The target is an ankyrin repeat domain-containing protein from Acinetobacter, and the sequence used here may be just one domain of it. The binder is a 121-residue nanobody.

Target sequence: MKLLNLNMGIITSDSIKNPLFTAIYRGNLDIVKILIKHGVNYRVAYTGDYAENLDAEAFALERGEREIANYLHSLKKQDHLL

Starting nanobody: EVQLVESGGGTVQPGGSLRLSCEVSGTGFSIALMGWDRQAPGKQRELVATIMRSGGTKYADSVKGRFAISRDKDKNTVYLEMNNLKPEDTAVYYCDVHYRYDGSSDFHQSWGQGTQVTVSS

The site lies mainly on helices, which carry the target's E57, A58, L61, E62, R63, R66 and N70, together with loop residues such as G64 and E65. Both chains are numbered sequentially, so nanobody positions do not follow a standard antibody scheme.

All structures and binding effects described here come from computation, not experiment. Each mutant makes one change to the current lead, the best design so far, which at first is the starting nanobody.

## Mutant 1: M52L

Problem: What happens to predicted binding when the nanobody carries M52L in CDR2?

Solution: Binding probably deteriorates, so M52 stays. Methionine rests against the target's R63 and G64, and leucine does too, so the contacts do not explain the loss. One possibility is that a branched side chain fits this surface less comfortably than a slender, flexible one.

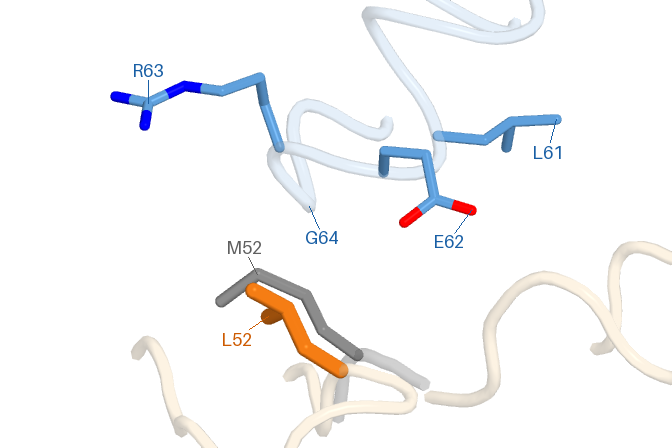
M52L beside the target's L61, E62, R63 and G64, with the old side chain in gray, the new one in orange and target residues in blue. These views use one predicted model apiece and draw its polar contacts as dashes; a bond that most other predictions lack is treated as absent in the text.

## Mutant 2: K58Y

Problem: Is the K58Y mutant, also in CDR2, expected to bind less or more avidly than the current lead?

Solution: Much less avidly, by prediction, and the change is dropped. The binder's K58 lies against the target's G64 and forms a salt bridge with E65. With tyrosine, no reliable binding arrangement emerges. Losing the positive charge opposite E65 is a likely cause, and the bulky ring may add to it.

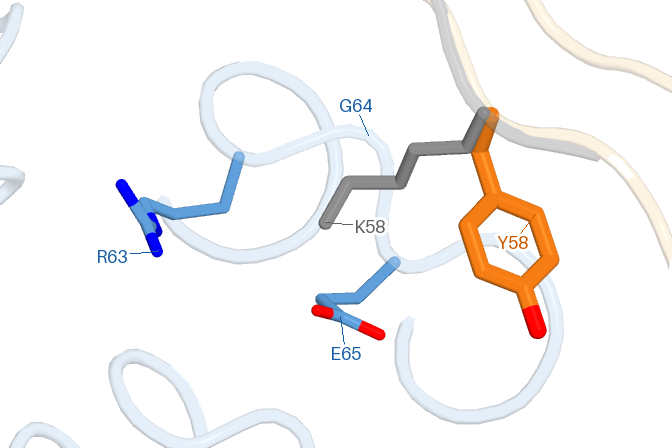
K58Y, overlaid on the earlier design's pose, near the target's R63, G64 and E65.

## Mutant 3: S105K

Problem: If S105K in CDR3 were adopted, would it be worth keeping for binding purposes?

Solution: Not especially; predicted binding barely changes, and S105 stays. Serine only grazes the target's N53, as does lysine. At this edge of the interface, the added length and charge seem to find no useful partner.

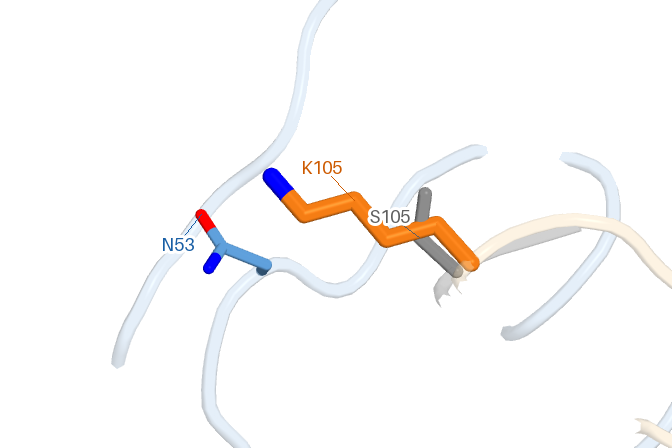
S105K near the target's N53.

## Mutant 4: L33F

Problem: If L33F in CDR1 were the only difference from the current lead, would binding remain the same?

Solution: No, it is predicted to fall sharply, so the change is discarded. The binder's L33 nestles among the target's L61, G64 and R66, and the phenylalanine mutant cannot be placed on the target with confidence. Both side chains are hydrophobic, which suggests that the ring is too large or the wrong shape.

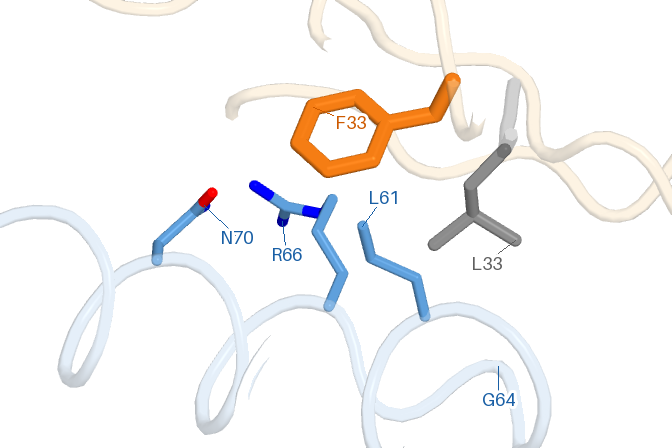
L33F with the target's L61, G64, R66 and N70.

## Mutant 5: M52H

Problem: Compared with the current lead, does the M52H version have improved binding?

Solution: No, predicted binding declines steeply, and M52 is retained. Where methionine lies along the target's R63 and G64, histidine leaves the model without a dependable pose. A stiff, polar ring may be even harder to accommodate here than leucine's branch.

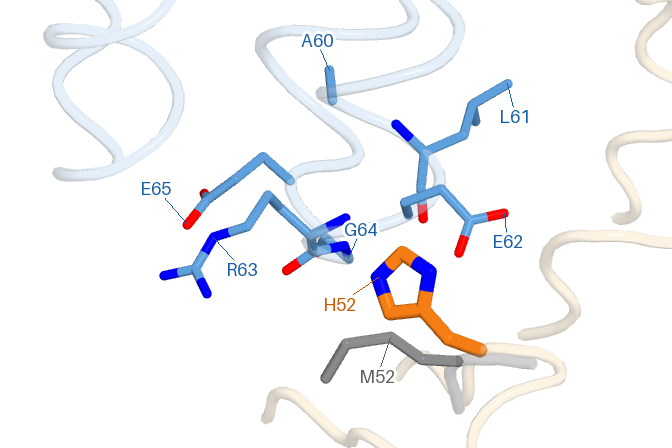
M52H, overlaid on the earlier design's pose, beside the target's A60 through E65.

## Mutant 6: L33D

Problem: Suppose someone claims that L33D would impair recognition of the target. Is that true?

Solution: True in the model, and severely so; the change is rejected. Leucine's contacts with the target's L61, G64 and R66 give way to an uncertain placement. Aspartate could in principle pair with R66, but burying a charge beside L61 and giving up hydrophobic contact probably costs more than such a pair returns.

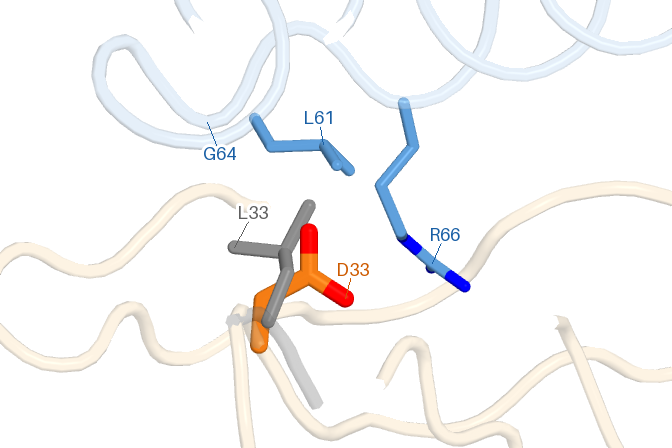
L33D, overlaid on the earlier design's pose, with the target's L61, G64 and R66.

## Mutant 7: L33Y

Problem: What happens to predicted binding when the nanobody carries L33Y?

Solution: It probably deteriorates a great deal, so L33 stays. Tyrosine, like phenylalanine, yields no trustworthy pose. This strengthens the inference that the space leucine fills among the target's L61, G64 and R66 cannot take an aromatic ring.

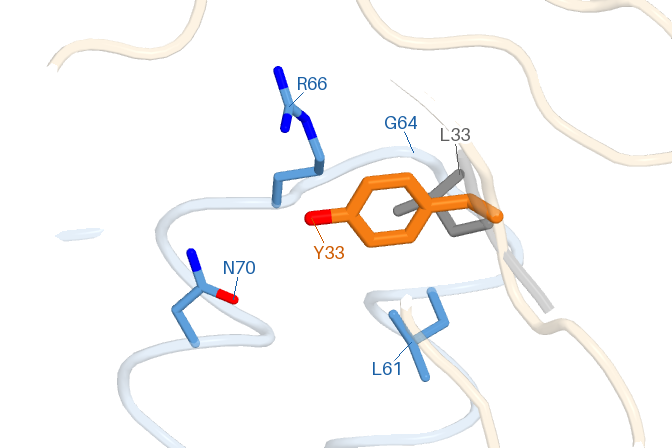
L33Y, overlaid on the earlier design's pose, with the target's L61, G64, R66 and N70.

## Mutant 8: A32V

Problem: Does the A32V mutant, in CDR1, bind less or more avidly than the current lead?

Solution: About equally avidly, by prediction, so the lead is unchanged. Alanine touches the target's L61, and valine keeps that contact without finding another. There appears to be room for the extra methyl groups but little reward for them.

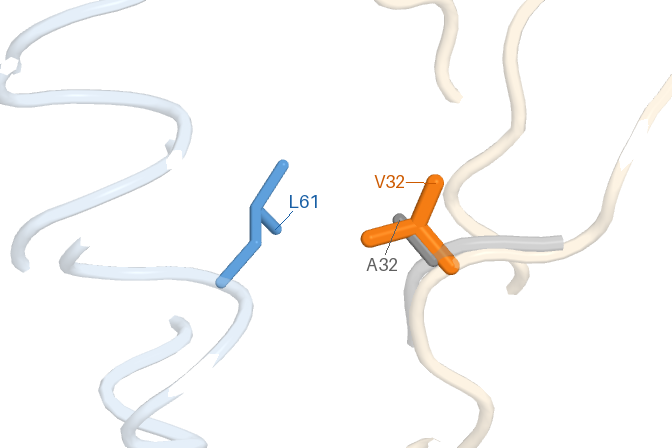
A32V beside the target's L61.

## Mutant 9: K58D

Problem: If K58D were adopted, would it be worth keeping?

Solution: No, predicted binding drops heavily with it. Lysine's contact with the target's G64 and salt bridge to E65 are no longer supported by any credible pose. Aspartate would set a negative charge near a negative charge. Since tyrosine also fares badly, the shared problem is probably the loss of a long, positive side chain.

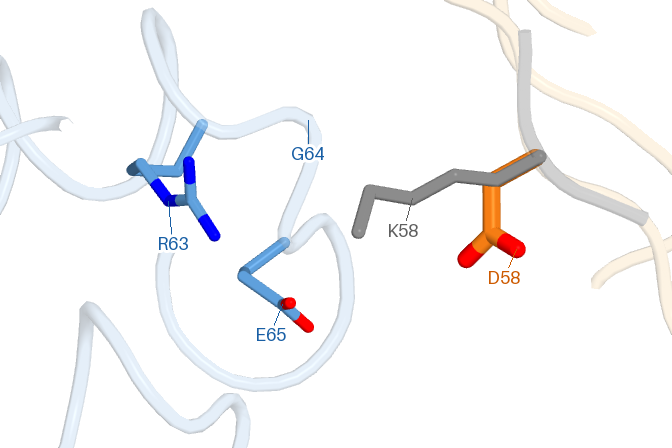
K58D, overlaid on the earlier design's pose, near the target's R63, G64 and E65.

## Mutant 10: M52S

Problem: If M52S were the only difference from the current lead, would binding remain the same?

Solution: Yes, it is expected to stay about the same, and M52 remains. The contacts nevertheless differ. In place of methionine's contact with the target's R63 and G64, serine sits against E62 and hydrogen-bonds to its side chain and backbone.

The nanobody also shifts. Its S54 gains a hydrogen bond to the target's E62, its H98 meets R66, and its R100 bonds to the backbone of E52. Meanwhile, framework residues W36 and A49 lose their backbone hydrogen bonds to the target's R66, and L47 leaves E67. Gains and losses seem to cancel. Position 52 may therefore accept a small or flexible side chain more readily than a branched or ring-shaped one.

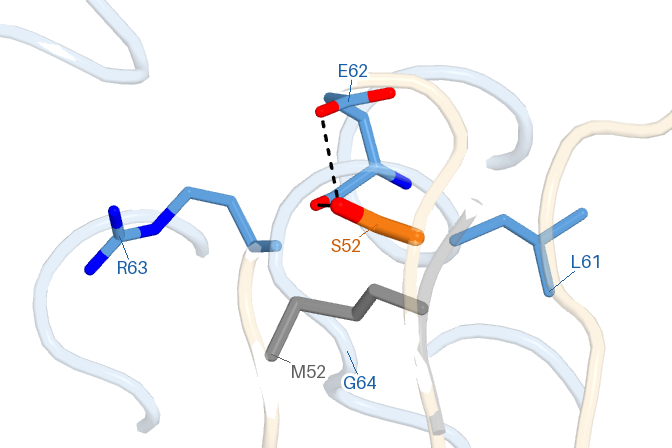
M52S beside the target's L61, E62, R63 and G64.

## Mutant 11: L33V

Problem: Compared with the current lead, does the L33V version have improved binding?

Solution: No, predicted binding is on a par, and L33 is kept. The shorter valine still touches the target's R66 but no longer reaches L61 or G64. Taken together, the mutants here suggest that a compact aliphatic side chain matters more than retaining every contact.

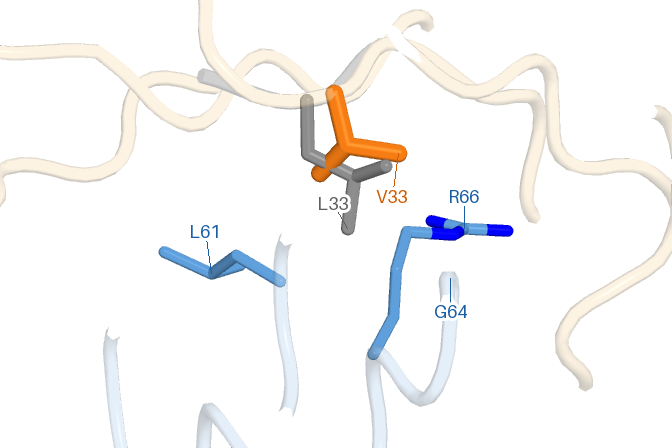
L33V with the target's L61, G64 and R66.

## Mutant 12: A32M

Problem: The claim is that A32M would impair recognition of the target. True?

Solution: Not true; modelled recognition stays steady, and the lead stands. Methionine, like alanine, contacts only the target's L61. As with valine, more hydrophobic bulk alone seems to buy nothing.

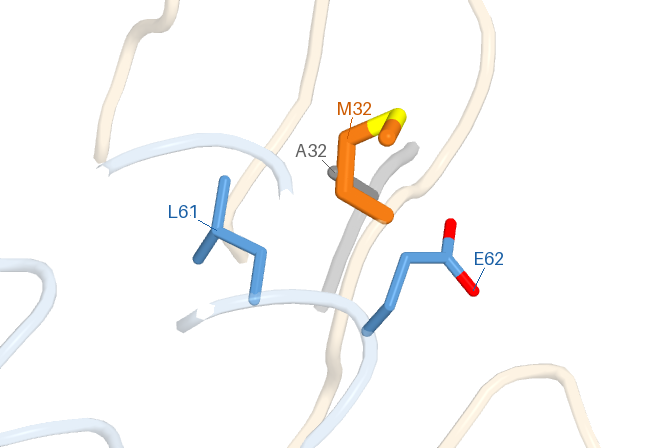
A32M near the target's L61 and E62.

## Mutant 13: A32P

Problem: What happens to predicted binding when the nanobody carries A32P?

Solution: Binding probably improves, and this mutant becomes the current lead. Proline keeps alanine's contact with the target's L61 and also meets E62. The pose moves, so that the binder's H98 lies against the target's R66 and its R100 hydrogen-bonds to the backbones of E52 and N53. The framework loses the backbone bonds from W36 and A49 to the target's R66, along with L47's contact with E67.

M52S brings a similar rearrangement with no net benefit, so the shift alone may not explain the gain. Proline restricts the backbone, and it may hold CDR1 in a shape that suits L61 and E62.

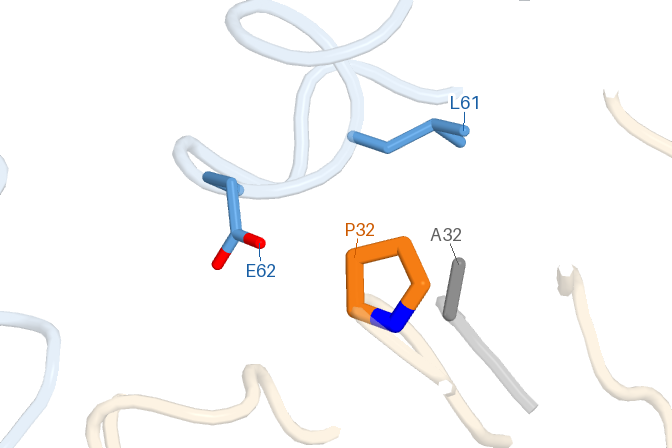
A32P beside the target's L61 and E62.

## Mutant 14: D106W

Problem: Does the D106W mutant, in CDR3, bind less or more avidly than the current lead, which carries A32P?

Solution: Far less avidly, by prediction, so D106 stays. The aspartate has no persistent contact with the target, yet tryptophan leaves no convincing pose. Lost contacts cannot account for this. The large ring might crowd the target or reshape CDR3, disturbing the neighboring F107, which in the starting design covers the target's E57, A58 and L61.

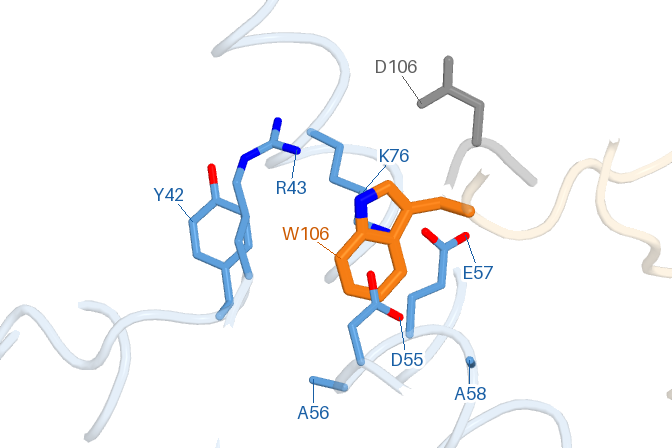
D106W, overlaid on the earlier design's pose, with the target's Y42, R43, D55 through A58, and K76.

## Mutant 15: Q109N

Problem: If Q109N in CDR3 were adopted, would it be worth keeping?

Solution: Yes, predicted binding improves, and Q109N joins A32P in the current lead. Glutamine only brushes the target's N70, while the shorter asparagine makes no lasting contact. The contacts do not explain the gain, which may come indirectly through the shape of the loop.

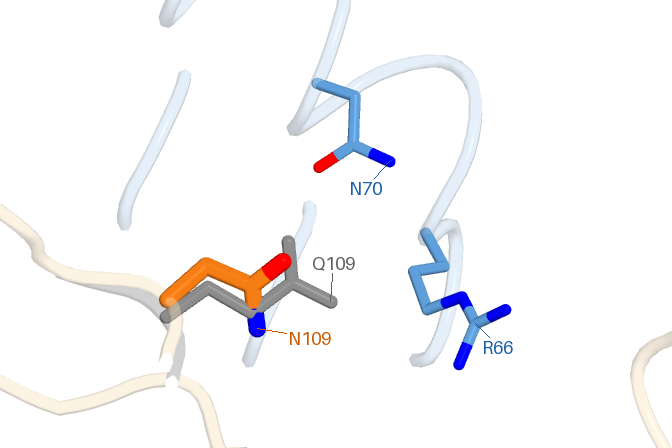
Q109N near the target's R66 and N70.

## Mutant 16: D96N

Problem: If D96N in CDR3 were the only difference from the current lead, would binding remain the same?

Solution: No, it is predicted to increase, and the change is kept. The binder's D96 forms a salt bridge with the target's R66, whereas asparagine offers it a neutral hydrogen bond. The framework's D37 still pairs with that arginine. One acid may be enough, with an amide costing less to remove from water than a second carboxylate.

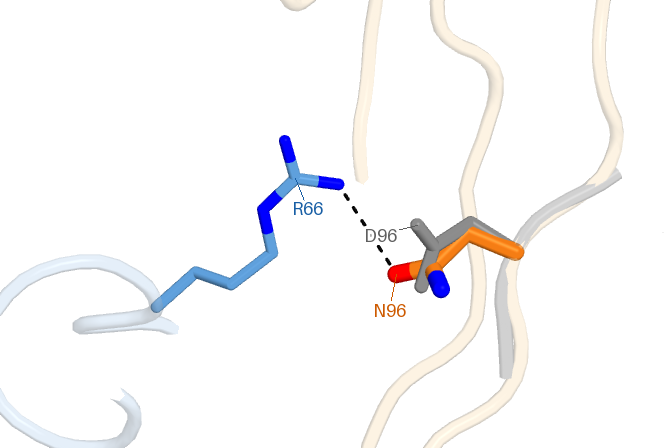
D96N beside the target's R66.

## What this target wants

The best design overall carries A32P, Q109N and D96N. It is predicted to bind much better than the starting nanobody, although its modelled interface is only moderately certain.

Final nanobody: EVQLVESGGGTVQPGGSLRLSCEVSGTGFSIPLMGWDRQAPGKQRELVATIMRSGGTKYADSVKGRFAISRDKDKNTVYLEMNNLKPEDTAVYYCNVHYRYDGSSDFHNSWGQGTQVTVSS

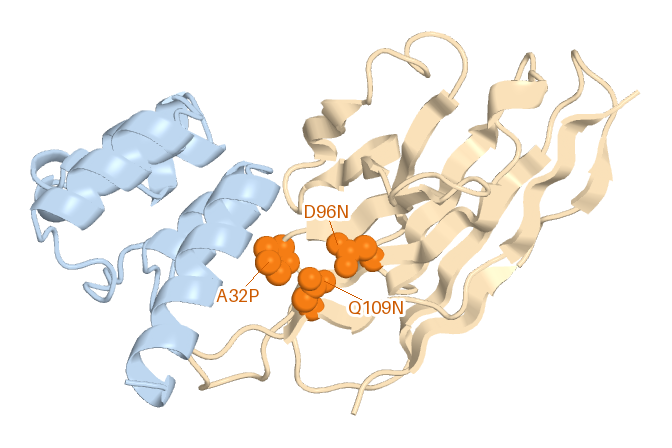
The whole final complex, with the target in pale blue, the nanobody in pale orange and the side chains that differ from the start as orange spheres.

The predictions favor a binder that covers the target's L61 with P32, L33, H98 and F107 and answers the surrounding charges. The binder's K58 pairs with the target's E65 and bonds to the backbone of G64, while its R53 pairs with E62. The target's R66 takes a salt bridge from D37 and a hydrogen bond from N96, and the binder's R100 reaches the backbones of E52 and N53. The roles of D37, R53, H98, R100 and F107 rest on modelled contacts alone, since none is changed here.

Among the side chains tried, the predictions favor proline at binder position 32, leucine or valine at 33, methionine or serine at 52, lysine at 58, and asparagine at 96 and 109. They are indifferent to lysine at 105. They disfavor aromatic rings or aspartate at 33, leucine or histidine at 52, tyrosine or aspartate at 58, and tryptophan at 106.